# A nanobody against ferrous iron transport protein A

A phenylalanine on a β-strand, with leucines nearby and charged side chains around them, marks this binding site on bacterial ferrous iron transport protein A. A 126-residue nanobody was varied against it, with each variant made from the best design so far. All structures and binding effects here were computed rather than measured, so experiments might disagree.

Target sequence: MKQNDAQKKTITLEDLQPGDEAIISGYSEEIADELRLLEMGLIIGSAVRMIRRAPLGDPLQIRIRGFDLSLRRNVARGILATPTPLK

Starting nanobody: QVQLVESGGGLVQAGGSLRLSCAASGRTSSLKATGWFRQAQGKEREFVATITRSGDIAYYTNSVKGRFTISRDDATNTVYLQMNSLKPEDTAIYYCAAIVRPKGRFPPEEEAYDYWGQGTQVTVSS

The predicted pose of the binder on its target:
């Protein structure tokens, strides 16, 4: 328990590398309305998988709930997540 | 009111590419997102892709990921669907649709889209 808590860190989706997984934990105020507009407001608690970045590092492609999303860096910085623990 | 006009459909061989355009006119400042649906003969209309007005978020149905790219030119109020590596199963009428009033459901339903174009035929031959 304590080791798992000490290893949990809040990151953003921009911090993920291809193949990483994380659980969405929140949104910055700046992007919350846009995510709600796309009917994505139920994503908190959902697992995401980082798929790839475009060659210049923007946008990012992630997978969530069976859908692929392409997110620009400024949006990815506003989506908070907890990394999925390693074994 | 908003009018949406699709263009760029046509006949193409499998493996080929097409780019669809959706030009919006009227009270376009109210649009929040624009996307594409398609309907093959004998099937229900299905979601393809949607992009926010900012262009910062786009999402796609699984069957087109990696092959289709949606993009937006805000200066011309035009949304594009670049379709690469086309397959016969992509044959359908493609409809442009736009959202003005946000909804809190995921994934997006047809009822979330307030305006619809007339559709453009895409036919992919084998």
């Amino acid at each position: 328990m304590k080791q798992n808590d000490a290893q949990k860190k809040t990151i953003t989706l921009e911090d993920l590398q291809p193949g990483d997984e994380a659980i969405i934990s929140g949104y910055s105020e700046e992007i919350a309305d846009e995510l709600r507009l796309l009917e994505m407001g139920l994503i908190i608690g959902s697992a995401v998988r980082m798929i790839r970045r475009a060659p210049l590092g923007d946008p990012l492609q992630i997978r969530i709930r069976g859908f692929d999303l392409s997110l620009r860096r400024n949006v990815a910085r506003g989506i908070l997540a907890t990394p999925t623990p390693l074994k | 009111q908003v009018q949406l006009v699709e263009s760029g459909g046509g006949l193409v061989q499998a493996g080929g590419s097409l780019r669809l355009s959706c030009a919006a006119s009227g009270r376009t400042s109210s649009l929040k997102a624009t996307g594409w649906f398609r309907q093959a003969q004998g099937k229900e209309r299905e979601f393809v892709a949607t992009i926010t007005r900012s262009g910062d978020i786009a999402y796609y149905t699984n069957s087109v990921k990696g092959r289709f790219t949606i993009s937006r030119d805000d200066a011309t109020n035009t949304v594009y669907l670049q379709m690469n590596s086309l397959k016969p199963e992509d044959t359908a009428i493609y409809y442009c649709a736009a959202i003005v009033r946000p909804k809190g459901r995921f994934p997006p339903e047809e009822e979330a889209y307030d305006y619809w174009g007339q559709g453009t035929q895409v036919t992919v031959s084998s």

Numbering runs sequentially along each chain and follows no antibody scheme. At the start, the nanobody's second binding loop, CDR2, and the adjoining framework paired backbone to backbone with target Asp68, Ser70 and Arg72. Binder Phe47, together with Phe106 and Pro107 of CDR3, gathered around target Phe67.

## CDR2 and residues outside the contact surface

The first variant was A58R+I99L. Binder Ala58 had shared a backbone hydrogen bond with target Ser70, while Ile99 had no steady contact. Predicted affinity fell sharply, and no reliable complex emerged. Arginine may have been repelled by target Arg72, but neither change was tested alone.

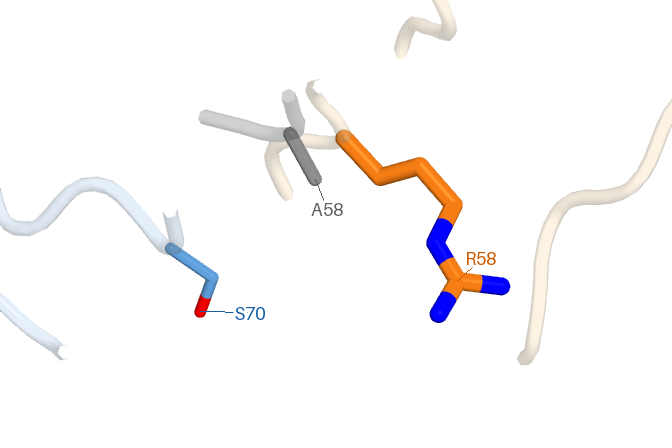
A58R is shown beside target Ser70, with the old side chain gray, the new one orange and target residues blue. Only one of the repeated predictions is pictured each time, with dashes for its possible hydrogen bonds; the description keeps to bonds found in a majority of the models.

In S54V+P108Y, binder Ser54 had been hydrogen-bonded to target Glu34, and Pro108 had no regular partner. The pair appeared to compromise modelled binding severely, leaving the nanobody's placement uncertain. Valine cannot make serine's side-chain hydrogen bond, though losing the proline could also have been responsible.

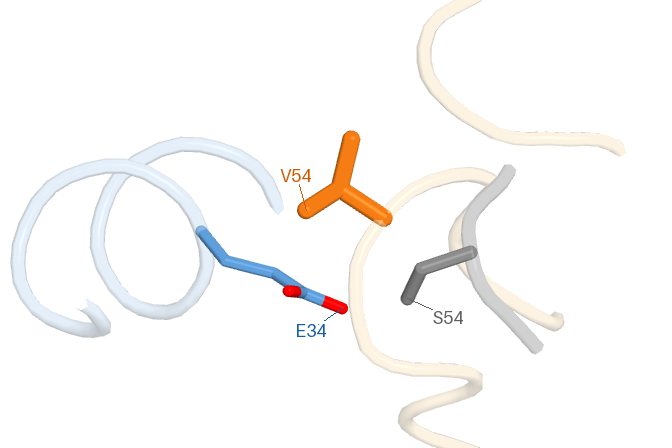
S54V is overlaid on the earlier design's pose, near target Glu34.

P108R changed only that noncontacting binder proline. Predicted binding went down steeply, with no dependable arrangement to inspect. A residue could evidently matter without touching the target.

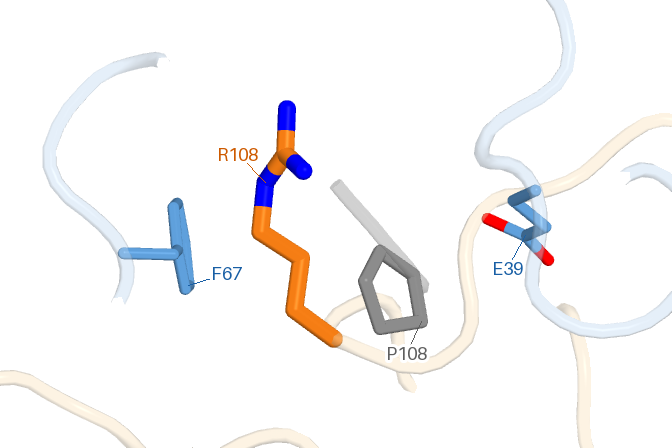
P108R is overlaid on the earlier design's pose, with target Glu39 and Phe67.

P108A put a small side chain at the same position. The modelled interaction weakened, less severely than with arginine, and the complex was again uncertain. Since even alanine cost something, proline's rigid ring may have shaped CDR3 so that binder Phe106 and Pro107 faced the target.

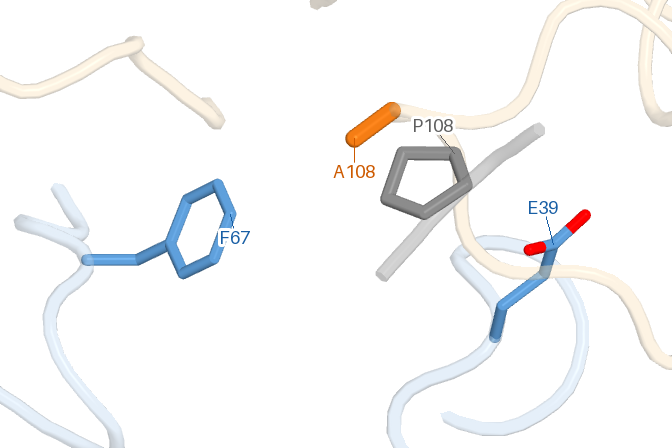
P108A is overlaid on the earlier design's pose, beside target Glu39 and Phe67.

K32V replaced a CDR1 lysine that had no steady target contact. Afterward, predicted affinity was lower. The nanobody could not be placed reliably, and the contacts did not explain the loss.

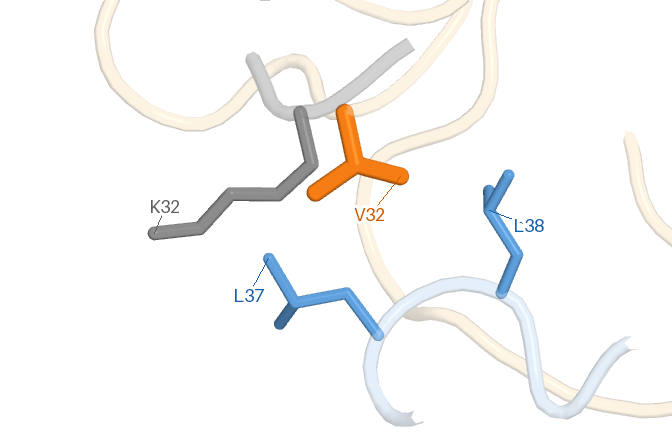
K32V is shown with target Leu37 and Leu38.

## CDR2 around target Met40

T50Y+A58M changed binder Thr50, which had no consistent partner, and Ala58, whose backbone paired with target Ser70. The result was a predicted gain over the starting design, and both changes were carried forward. Tyr50 reached target Met40, while Met58 kept the backbone bond and lay against target Pro59 and Ser70. The larger side chains probably filled empty space, though this variant could not separate their contributions.

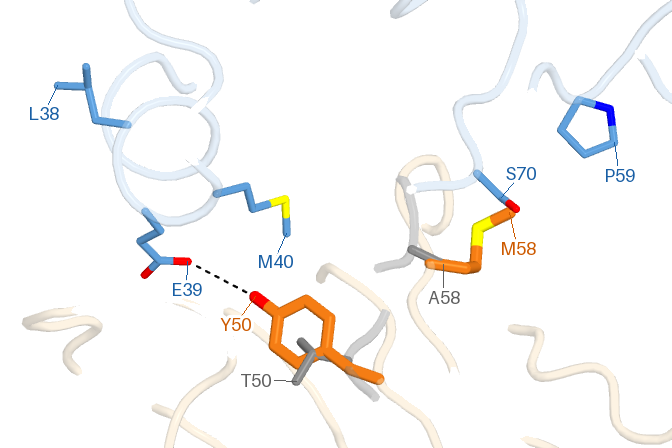
T50Y+A58M is shown with target Leu38, Glu39, Met40, Pro59 and Ser70.

S54A removed the hydroxyl of binder Ser54, which by now had no steady contact. Predicted affinity rose, and the change was kept. Ala54 had no regular partner either, but binder Asp56 gained a salt bridge to target Arg36, and binder Ile57 met target Leu69. The benefit may have come indirectly, from the loop settling differently.

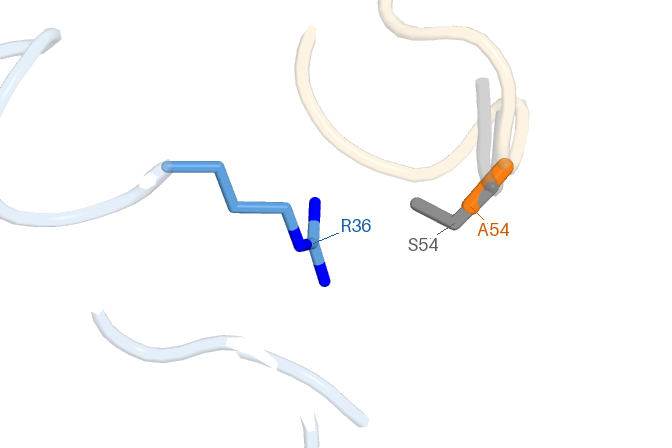
S54A is shown near target Arg36.

Y50T restored threonine where binder Tyr50 was only grazing target Met40. The reversal appeared to damage predicted binding badly. Thr50 made no lasting contact, and binder Ile57 lost target Leu69. This isolated tyrosine as important in that design, perhaps because its bulk supported neighboring interface residues.

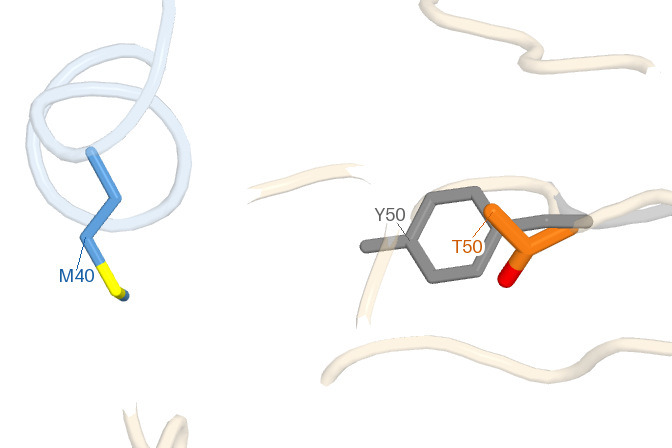
Y50T is shown beside target Met40.

T52D put a negative charge at binder Thr52, which then rested against target Met40. Computed binding went down. Asp52 formed a salt bridge with target Arg36 in place of the Met40 contact, and binder Asp56 gained a hydrogen bond to target Asn74. These bonds may not have repaid the lost packing and the cost of stripping water from a carboxylate.

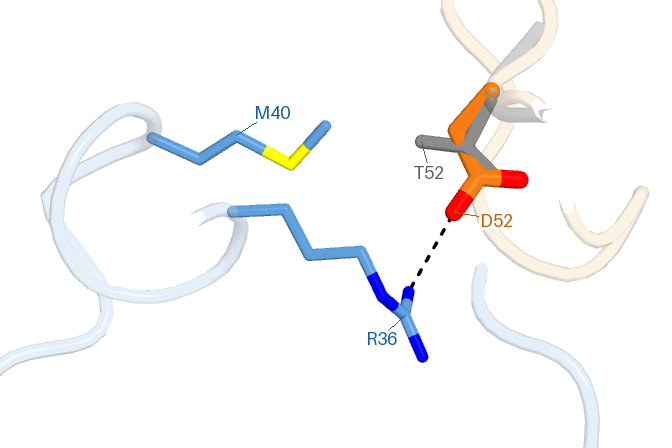
T52D is shown with target Arg36 and Met40.

## CDR3 and CDR2 between the target's strand and helix

F106D replaced the binder ring that lay against target Met40, Phe67 and Leu69. The predicted interaction weakened greatly, and no trustworthy complex remained. A short, charged side chain was probably a poor substitute for a ring covering this hydrophobic patch.

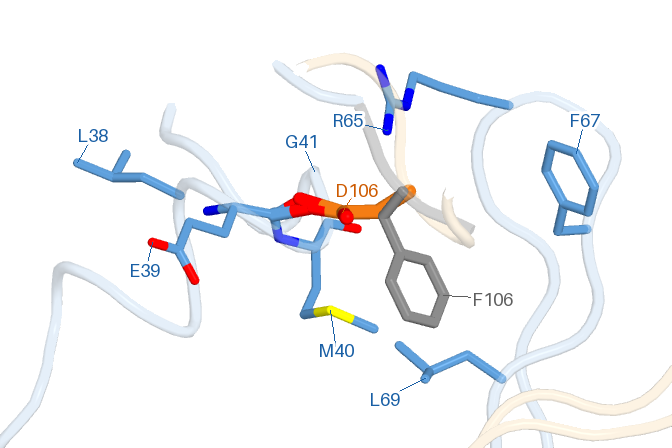
F106D is shown among target residues including Met40, Arg65, Phe67 and Leu69.

T52D+P102Y altered binder Thr52, against target Met40, and binder Pro102, against target Glu39. Expected affinity was much lower. Asp52 again paired with target Arg36, Tyr102 still touched Glu39, and binder Phe106 gained a backbone hydrogen bond to target Arg65. The loss exceeded that of T52D alone, suggesting that P102Y added a cost, possibly by loosening CDR3.

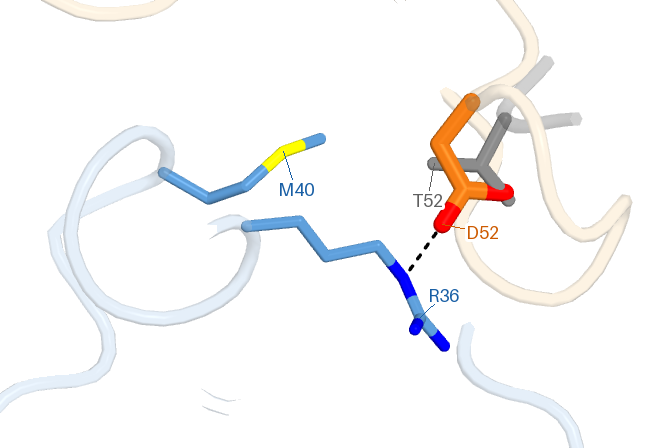
The T52D change of this pair is shown with target Arg36 and Met40.

D56H changed the binder aspartate that formed a salt bridge with target Arg36, shared a backbone bond with target Arg72, and touched Arg72 and Val75. The prediction was a gain over the best design so far, and His56 was carried forward.

The nanobody shifted on the target. His56 gave up the salt bridge but kept the other contacts, hydrogen-bonded to target Glu34, and pressed against Glu34 and Asn74. Binder Thr52 also bonded to Glu34, and binder Lys32 reached target Leu37. In exchange, binder Ile57 and Phe106 left target Met40, and Ile57 left Leu69. Replacing a negative charge with a hydrogen-bond donor plausibly let CDR2 settle against the acidic Glu34.

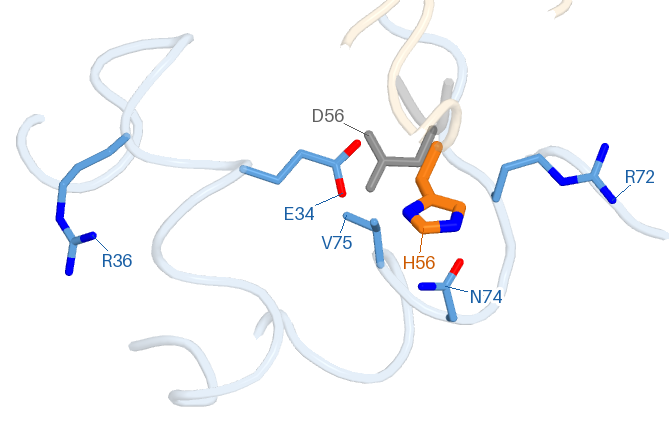
D56H is shown with target Glu34, Arg36, Arg72, Asn74 and Val75.

K32W+H56Q replaced binder Lys32, on target Leu37, and His56, with its contacts around target Glu34. Predicted affinity dropped far below that of the best design so far. Trp32 lay against target Arg36, while Gln56 kept target Arg72 and Val75 but lost Glu34 and Asn74. Binder Thr52 also lost Glu34 and Leu37. Disruption around Glu34 was a likely cause, though either change could have produced it.

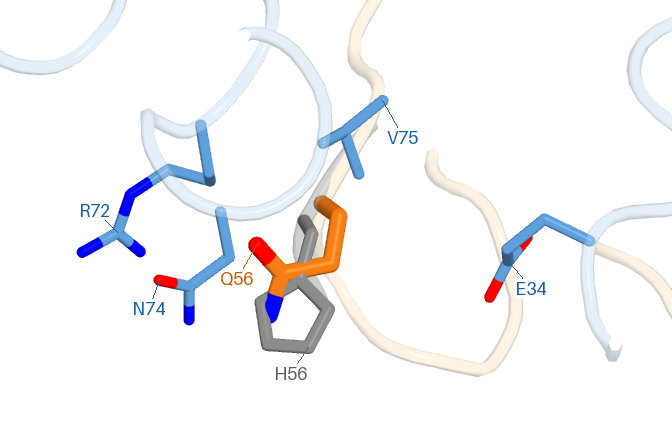
H56Q is shown with target Glu34, Arg72, Asn74 and Val75.

## The hydrophobic patch and its rim

In M58S+F106Y, binder Met58 had touched target Pro59, Ser70 and Arg72, and binder Phe106 had covered target Leu38, Phe67 and Leu69. Modelled binding appeared to suffer heavily, with no clear bound arrangement. Serine may have sacrificed packing, and tyrosine may have pushed a hydroxyl into nonpolar surroundings.

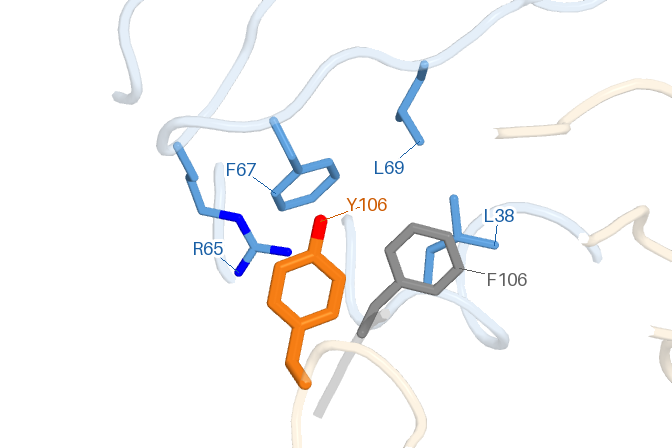
F106Y is overlaid on the earlier design's pose, with target Leu38, Arg65, Phe67 and Leu69.

G104P+F106Y combined the same ring change with a proline at binder Gly104, which had only brushed target Glu39. Predicted binding went far down, and the placement was again unreliable. Tyr106 was common to both losses and so was suspect, but it was never tried alone, and proline could have blocked a turn that glycine allowed.

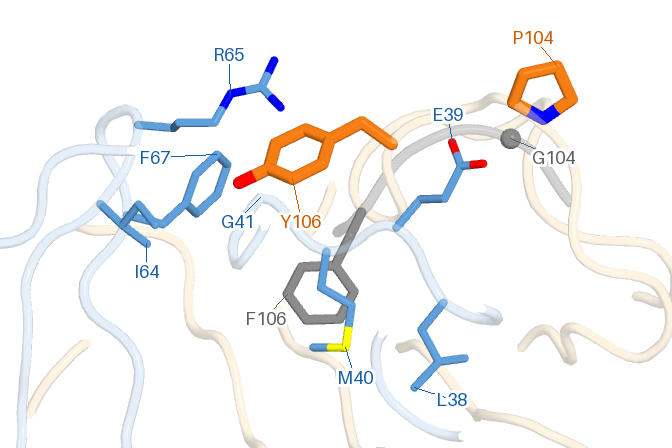
G104P+F106Y is shown among target residues including Leu38, Glu39, Arg65 and Phe67.

Y50R replaced binder Tyr50, now in light contact with target Leu37 and Leu38. The computed interaction weakened drastically, leaving no credible complex. With both threonine and arginine disfavored, the position seemed to suit a large, uncharged ring beside these leucines.

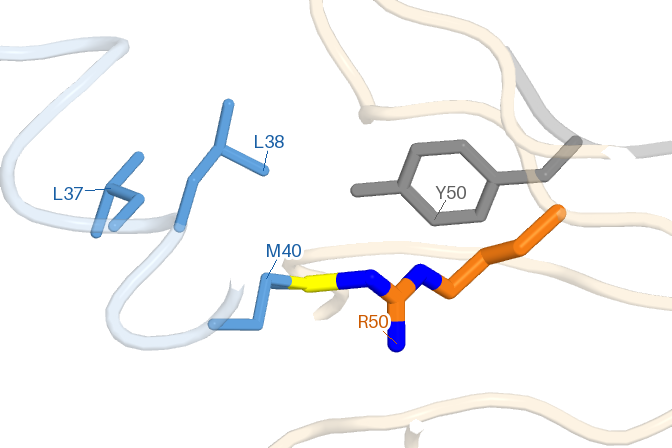
Y50R is shown with target Leu37, Leu38 and Met40.

A54P changed binder Ala54, which now sat against target Glu34. Predicted affinity was about the same, and alanine was retained. Pro54 made the same contact, suggesting that the loop could accommodate its ring without benefiting from it.

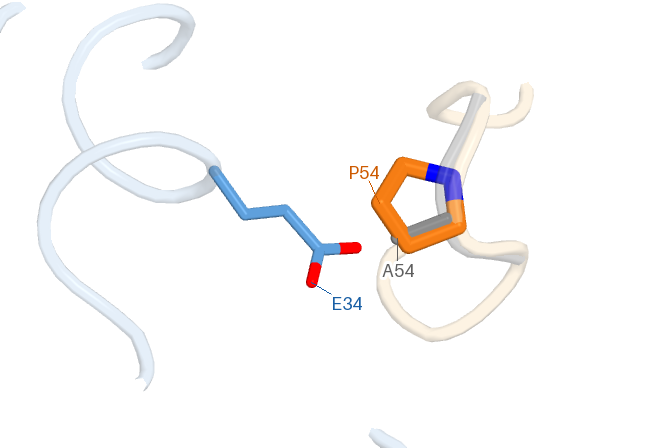
A54P is shown beside target Glu34.

## The whole interface

The best design overall carried T50Y+S54A+D56H+A58M. It was predicted to bind far better than the start, and its interface was modelled with confidence.

Final nanobody: QVQLVESGGGLVQAGGSLRLSCAASGRTSSLKATGWFRQAQGKEREFVAYITRAGHIMYYTNSVKGRFTISRDDATNTVYLQMNSLKPEDTAIYYCAAIVRPKGRFPPEEEAYDYWGQGTQVTVSS

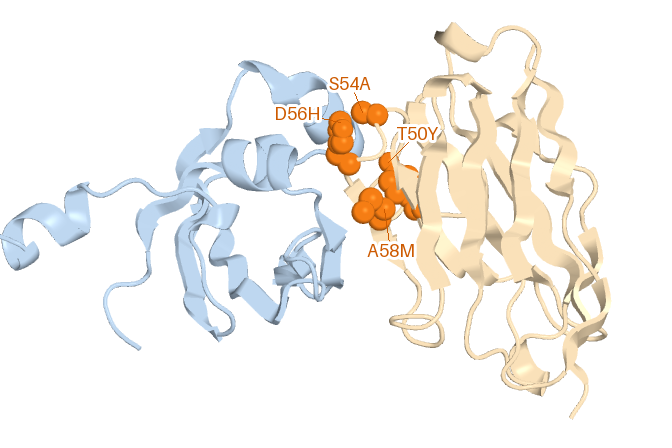
The final complex is shown with the target pale blue, the binder pale orange and side chains that differ from the start as orange spheres.

The predictions favored a binder whose CDR2 paired its backbone with target Ser70 and Arg72 while offering hydrogen bonds to target Glu34. That meant histidine at binder position 56 and threonine at 52, with compact alanine or proline at 54. Nonpolar Ile57 and Met58 supplied packing, and position 50 favored tyrosine despite its light contact. Along the target strand, binder Tyr59, Phe106 and Pro107 covered target Phe67, while binder Lys65 paired with target Asp68.

The predictions argued against aspartate at binder positions 52, 56 and 106, and against threonine or arginine at 50. Tyrosine at 106 was also doubtful, though only tested in pairs. They favored keeping binder Lys32 and Pro108, whose replacement was costly even when neither had a steady contact with the target.